# Building against the Trp165 to Tyr172 loop of phosphoglycerate mutase

The residue that stands out on this site is Trp165, a broad aromatic side chain in a target loop that runs on through Thr166, Leu167, Pro168, Thr169, Pro170, Glu171 and Tyr172. The target is phosphoglycerate mutase from Agromyces, a member of a glycolytic enzyme family, and the binder is a 77-residue helical miniprotein. The structures and verdicts below all come from a structure prediction model, and none has been tested in the lab.

Target sequence: MTPAALPRSSTTRLALVRHGETDWNRQRRIQGATDIPLNDAGRAQALDAASGLDDIAWSGIYASTLSRAAETAEIIASELDLPEPVQVAALAERSYGVLEGLDHGGRAAVEAQAAVVDGLEPRAAVIDRARAALVEIAAAHPGGDVIVVTHGGVIHALMLDLSGWTLPTPEYVIGNGSVHDVIADGAELTLVWPDAVTSTAG

Starting binder: MREELRKRLEKLGFSEAEIEKALKIVDAIFANDFEKLKKLIVYQGPDAELKEMVKRIKKGGLERAVSFIKFYFHPPS

The two are predicted to dock like this:
Amino acid sequence: MTPAALPRSSTTRLALVRHGETDWNRQRRIQGATDIPLNDAGRAQALDAASGLDDIAWSGIYASTLSRAAETAEIIASELDLPEPVQVAALAERSYGVLEGLDHGGRAAVEAQAAVVDGLEPRAAVIDRARAALVEIAAAHPGGDVIVVTHGGVIHALMLDLSGWTLPTPEYVIGNGSVHDVIADGAELTLVWPDAVTSTAG
Amino acid sequence: MREELRKRLEKLGFSEAEIEKALKIVDAIFANDFEKLKKLIVYQGPDAELKEMVKRIKKGGLERAVSFIKFYFHPPS
């Protein structure tokens, strides 16, 4: 019989941003831990993301150490007049090992012949390091709002984990430059879901 | 399920070769054929994690199967 939930004084909002486009995104080549830079479209996407984030006072900005994420964060920080982004290795994309650089045909050929894919990072490891990084970031910003620039594979892994494997829908696109909010209350992470009816229209 | 899965994957732009493999993967999942599944997706994690993944996909039915296949073949990176 609580008339309204009282705001939590120590929760932190983490705005997860997927880095802008690279040439390997355009070519549909697996990037993983390979350090591929933003292309011109990717830099434009970072500017667009900054414009959409320019509505509150951000208390910090963090990024994966991979250059595509770091540069996206640097562009956003410059546009929003924020300090230099803090780089966090644990926010890096899932390593795909020997699959990196391959398009879907090349990947299919390797997988048809291989019993083992050397260097492929387990999904559980991605979830574990990403969650730990987000909890640590949130602890440094109690009650704050923080931008966290990372990768599509990391965001997808978190979506699966935080939804109990009910989301995202198959049609949902984690676009370059997209923003997904996570609320941290200590170690408890809650994803703020887009309106599934609106996003899946069809 | 197989006909619906094929239609969904065609809409998502999957090639015929990818769809053929996806159908085998989903068949293995719903049959709890873990050895066949491991070979099809070149699975190299813990057995307990694989079994949990299969349980979650089966609970979600076609929707979760399509989502798994999409992100398996075309991961965002």

In the starting model, binder helix 5 lay along the Trp165 loop. Helix 4 covered Trp165 itself, the loop at binder residues 42 to 44 sat on target Val116 and Val117, and the C-terminal tail reached Gly152, Gly153 and Arg18. This was the first baseline.

## The C-terminal tail at Gly153 and Arg18

The first design carried two substitutions in the tail, P76L and S77R. It came out far behind in the prediction, so the baseline stayed put. Pro76 had packed on target Gly152 and shared a backbone-to-backbone hydrogen bond with Gly153, while the backbone of Ser77 had hydrogen-bonded to Arg18, His19 and Asn25. Leu76 moved to Ile30, Asp103 and His104 instead, and Arg77 made only slight contact with Arg18 and Asn25. Size is a plausible reason: two larger side chains may not fit where the small tail had settled.

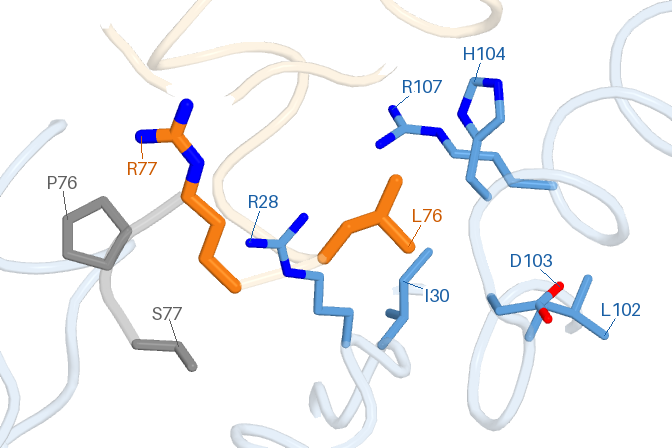
Close-up of P76L and S77R, with the old side chains in gray, the new ones in orange and target residues including Ile30, His104 and Arg107 in blue. Each close-up shows one of several predicted models, with close polar atoms joined by dashes; the text counts only contacts that most of the models share.

## The 42 loop at Val116 and Val117

The next design combined E18L (helix 2), V42A (loop), E49L (helix 4) and K70R (helix 5). It was expected to hurt badly, and the baseline was kept. In the baseline, Val42 packed on target Glu111, Ala115, Val116 and Val117. Glu49 formed a salt bridge with Arg123, and the Lys70 side chain hydrogen-bonded to the backbone of Pro170 and Tyr172. The model could not place this variant with confidence, so no new contacts can be read. One possible factor is that alanine offers less nonpolar surface than valine to the Val116 patch, but four changes came together.

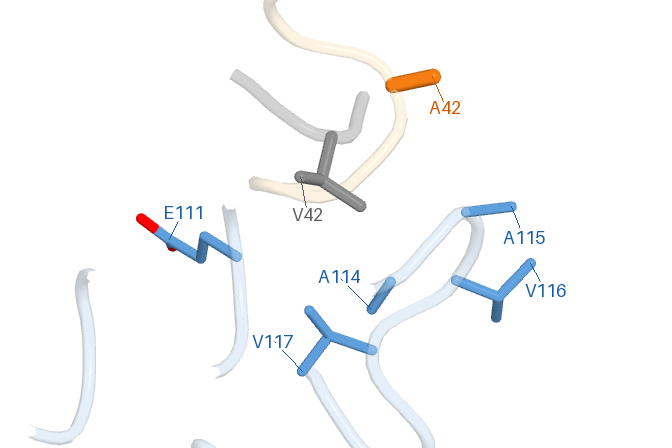
Close-up of V42A beside target residues Glu111, Ala115, Val116 and Val117.

R8M (helix 1), V42L, E49Q and F71M (helix 5) came next, as one design. This too fell far behind in the prediction and replaced nothing. Arg8 had formed a salt bridge with target Glu171, and Phe71 had packed on His156 and Pro168. Again the model gave no reliable placement, so the contacts cannot explain the result. R8M does remove the positive charge that faced Glu171, which may have contributed.

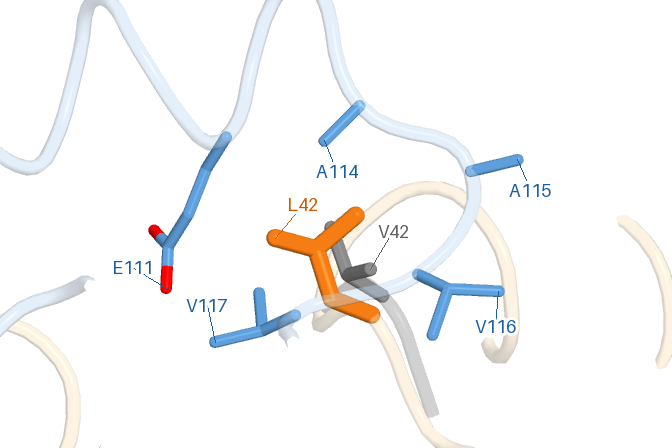
Close-up of V42L beside target residues Glu111, Ala115, Val116 and Val117.

## Helix 5 along Pro170 and Glu171

Another design paired V66T with K70L, both on helix 5. The prediction placed it far behind, and the baseline did not change. Val66 had packed on target Pro170, whereas Thr66 only grazed Glu171. Leu70 packed on Glu171 but lost the hydrogen bonds that Lys70 had made to the backbone of Pro170 and Tyr172. Ser67 also lost its hydrogen bond to the backbone of Pro168. The likeliest reason is polarity, since leucine cannot replace lysine's hydrogen bonds, though the share owed to V66T is unknown.

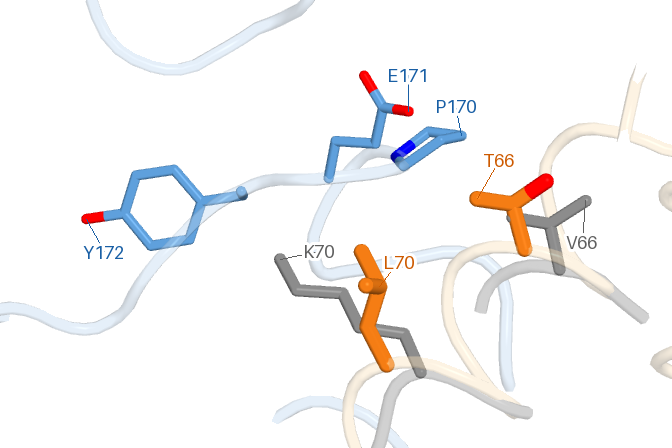
Close-up of V66T and K70L beside target residues Pro170, Glu171 and Tyr172.

## Around His104, Arg107 and the tail

E18Y on helix 2 and S77H at the tail were tried together. Far behind the baseline was the predicted outcome, and neither substitution was carried forward. On paper the contacts looked richer. Tyr18 packed on target His104 and hydrogen-bonded to its backbone, where Glu18 had made little contact. His77 packed on Ile30, Gln31 and Tyr96, but its backbone kept only the hydrogen bond to Arg18, losing those to His19 and Asn25. That loss may matter, yet the contacts as a whole do not account for so large a drop.

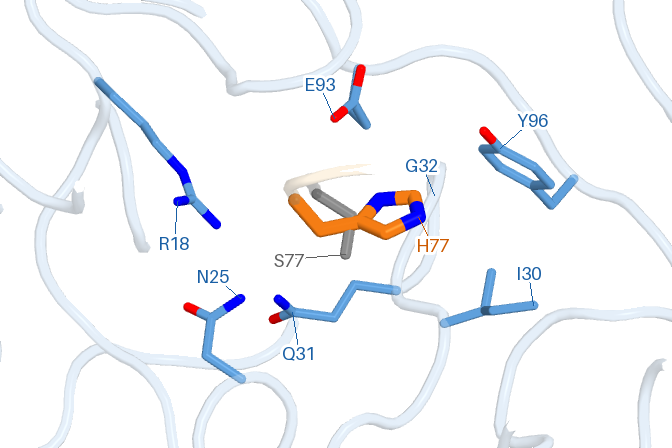
Close-up of S77H beside target residues Arg18, Asn25, Ile30, Gln31 and Tyr96.

The following design held E63V and F73K, both on helix 5. It came out behind, though less severely, and the baseline stood. Val63 kept the packing on target Pro170 and took a negative charge away from Glu171. Lys73 gained a salt bridge with Glu111 but sat close to Arg107, another positive charge, where Phe73 had made only light contact. Repulsion from Arg107 may have offset the new salt bridge, although the two substitutions cannot be separated.

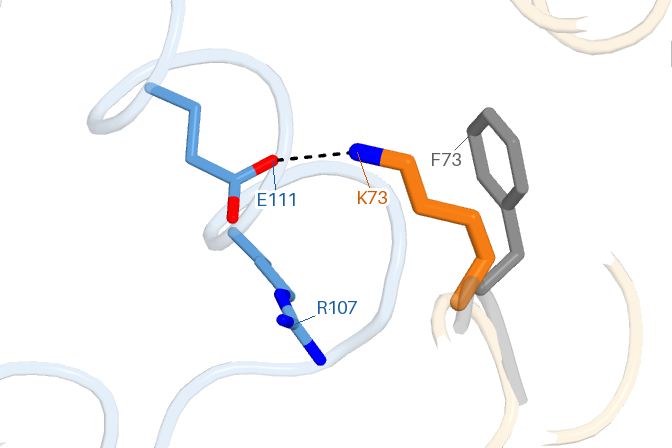
Close-up of F73K beside target residues Arg107 and Glu111.

Next came R56K on helix 4 with H74Y in the loop after helix 5. This design came out plainly ahead in the prediction and became the new baseline. Lys56 did what Arg56 had done, packing on target Trp165 and hydrogen-bonding to the backbone of Gly164. Position 74 changed more: His74 had no steady partner, while Tyr74 packed on His104. An added aromatic contact with His104 is a reasonable explanation, but the pair was not split.

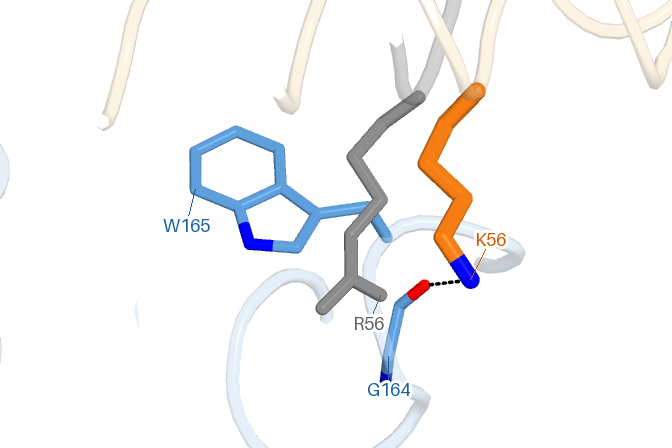
Close-up of R56K beside target residues Gly164 and Trp165.

## The Trp165 and Leu167 surface

On that new baseline, one design brought in L5V (helix 1), A22G (helix 2), P46E (loop) and R64M (helix 5). It was expected to help, again plainly, and all four substitutions were carried forward. Positions 5 and 22 touched nothing on the target before or after. Pro46 had packed on target Ala124, and Glu46 did not. Glu49 lost its salt bridge with Arg123. At position 64, arginine had packed on Thr166 and Leu167 and hydrogen-bonded to the loop's backbone. Methionine gave up those hydrogen bonds and packed on Leu160, Trp165, Thr166 and Leu167. A nonpolar side chain probably suits that greasy surface, though the gain belongs to the set.

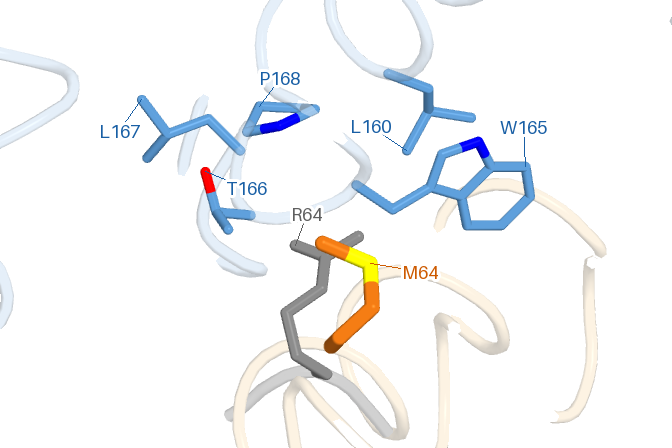
Close-up of R64M beside target residues Leu160, Trp165, Thr166, Leu167 and Pro168.

Q44N, in the loop on Val117, was then joined with K56R on helix 4. The prediction called it a tie, so the baseline was left as it was. Gln44 had packed on target Val116 and Val117, and its side chain hydrogen-bonded to the backbone of Val117. Asn44 kept that hydrogen bond, added one to the backbone of Leu120, and packed on Leu120 instead. Arg56 packed on Trp165 just as Lys56 had. The shared amide and the shared positive charge may explain why so little changed.

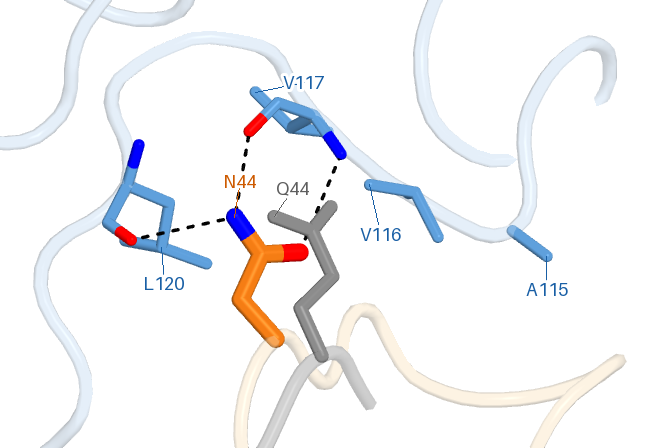
Close-up of Q44N beside target residues Val116, Val117 and Leu120.

## Aromatic side chains at His156 and His104

A four-part design followed: K21R (helix 2), E49A (helix 4), F71Y and F73L (both helix 5). It came out behind, and the baseline held. Arg21 kept the salt bridge with target Glu111 and gained a hydrogen bond to His104, but it also sat near the like-charged Arg107. Tyr71 kept the packing on His156 and Pro168 and added contacts with Ile174 and Tyr172. Leu73 barely reached His104, on which Phe73 had packed. The loss of that aromatic contact is one candidate reason, not an isolated one.

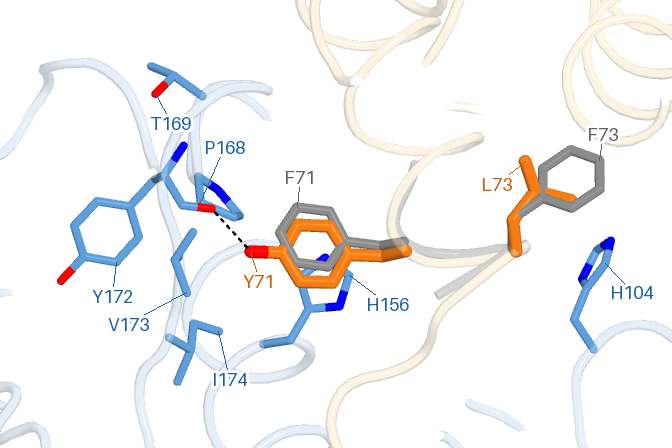
Close-up of F71Y and F73L beside target residues His104, His156, Pro168, Tyr172 and Ile174.

E18D, Q44M, M53Y and F71A made up another design. It was expected to hurt badly and did not displace the baseline. Asp18 still packed on and hydrogen-bonded to target His104, and Tyr53 still packed on Trp165. Met44 packed on Val116 and Leu120 but lost the hydrogen bond to the backbone of Val117. Ala71 barely touched His156 and lost Pro168. Alanine is probably too small to fill the space of phenylalanine there, though Q44M may have added to the damage.

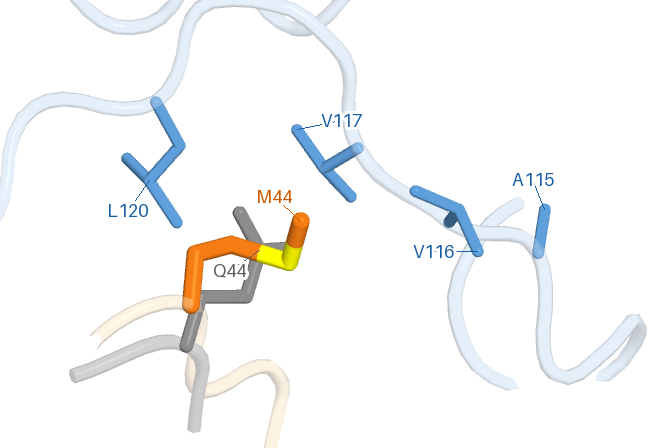
Close-up of Q44M beside target residues Ala115, Val116, Val117 and Leu120.

S67L and F73L on helix 5 were combined with P75E and S77R in the tail. The result landed far behind in the prediction, with no change of baseline. The whole binder shifted on the target, so its contacts changed together. Leu67 packed on target Leu160, Leu167 and Pro170 but lost serine's hydrogen bond to the backbone of Pro168. Leu73 had no steady contact. Glu75 gained a salt bridge with Arg107, while Arg77 hydrogen-bonded to His104 but sat near the like-charged Arg28. Gln44 lost Val116 and Val117. The bulk of Arg77 may have helped push the tail out of place.

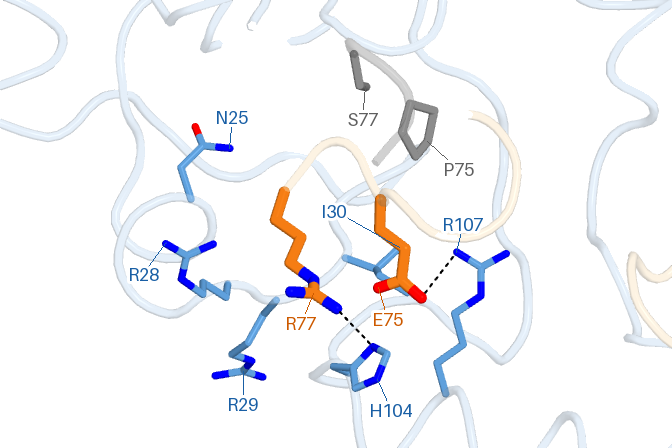
Close-up of P75E and S77R beside target residues Asn25, Arg28, His104 and Arg107.

## Charge at Glu171 and the hydroxyl at Glu111

R8D and L12K on helix 1 were tested with S67E on helix 5 and Y74F in the loop. This design, too, came out far behind, and the baseline remained. Arg8 had paired with target Glu171, Leu12 had packed on Pro170 and Glu171, Ser67 had hydrogen-bonded to the backbone of Pro168, and Tyr74 had packed on His104. No trustworthy placement emerged, so none of the replacements can be traced. R8D would put a negative charge where a positive one had faced Glu171, a likely contributor.

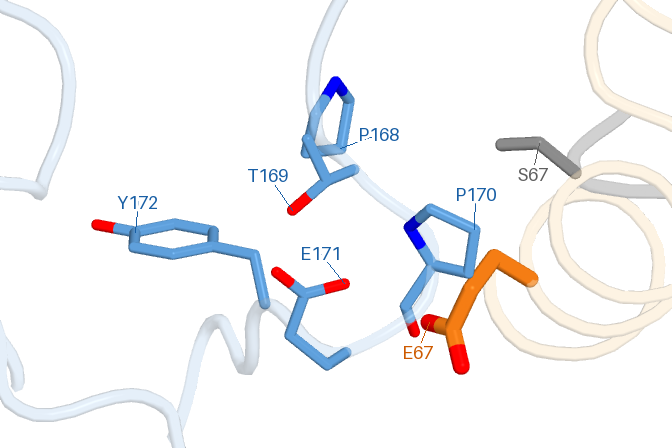
Close-up of S67E beside target residues Pro168, Pro170, Glu171 and Tyr172.

V66E and Y72F, both on helix 5, formed the next design. A large loss was predicted, and the baseline was retained. Glu66 still packed on target Pro170. Phe72 kept the backbone hydrogen bond to Arg107 but lost the one that tyrosine's side chain had made to Glu111. The salt bridge between Arg8 and Glu171 also disappeared. The missing hydroxyl is a plain reason for losing the Glu111 bond, but V66E may share the blame.

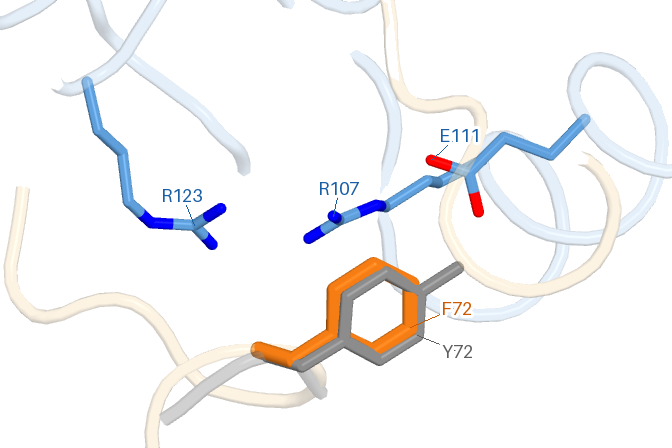
Close-up of Y72F beside target residues Arg107, Glu111 and Arg123.

L12F, V42A, V66L and Y72L were also tried as a set. It came out behind, and the baseline was unchanged. Phe12 and Leu66 kept their predecessors' packing, on target Pro170 and Glu171 and on Pro170 respectively. Ala42 still touched Glu111 but lost Val117. Leu72, like Phe72 before it, lacked the hydrogen bond to Glu111, which may be the costlier loss.

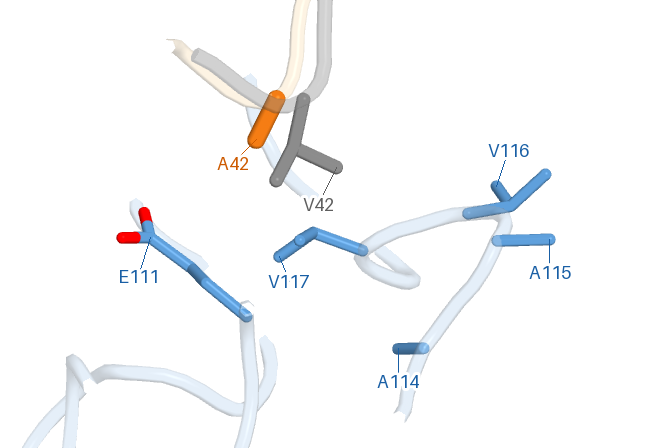
Close-up of V42A beside target residues Glu111, Ala115, Val116 and Val117.

## The best sequence

The best design overall was the baseline that carried R56K and H74Y, then L5V, A22G, P46E and R64M. It was predicted to be far better than the starting binder.

Final binder: MREEVRKRLEKLGFSEAEIEKGLKIVDAIFANDFEKLKKLIVYQGEDAELKEMVKKIKKGGLEMAVSFIKFYFYPPS

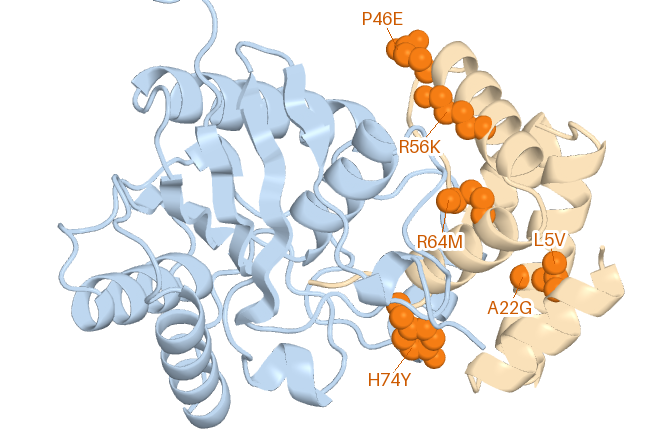
The whole final complex, with the target in pale blue, the binder in pale orange and the side chains that differ from the start as orange spheres.

## What this target wants from a binder

The predictions favor a nonpolar, aromatic-rich helix along the Trp165 to Tyr172 loop, with a few well-placed polar groups. Met64 suits Leu160, Trp165 and Leu167, and Val66 suits Pro170. Phe71 fits at His156 and Pro168, while Phe73 and Tyr74 cover His104. Position 56 appears to accept either lysine or arginine against Trp165.

The polar positions look more exacting. Arg8 answers Glu171, and Lys21 and Tyr72 answer Glu111. Ser67 and Lys70 hydrogen-bond to the loop's backbone. At Val117, the predictions favor valine at position 42 and an amide at 44, either glutamine or asparagine.

It seems wise to avoid negative charge facing Glu171, extra positive charge near Arg107, and large side chains at the tail, where Pro76 and Ser77 sit close to the target. Most of these substitutions were tested in company, so each lesson is a well-supported guess about its position, not an isolated measurement.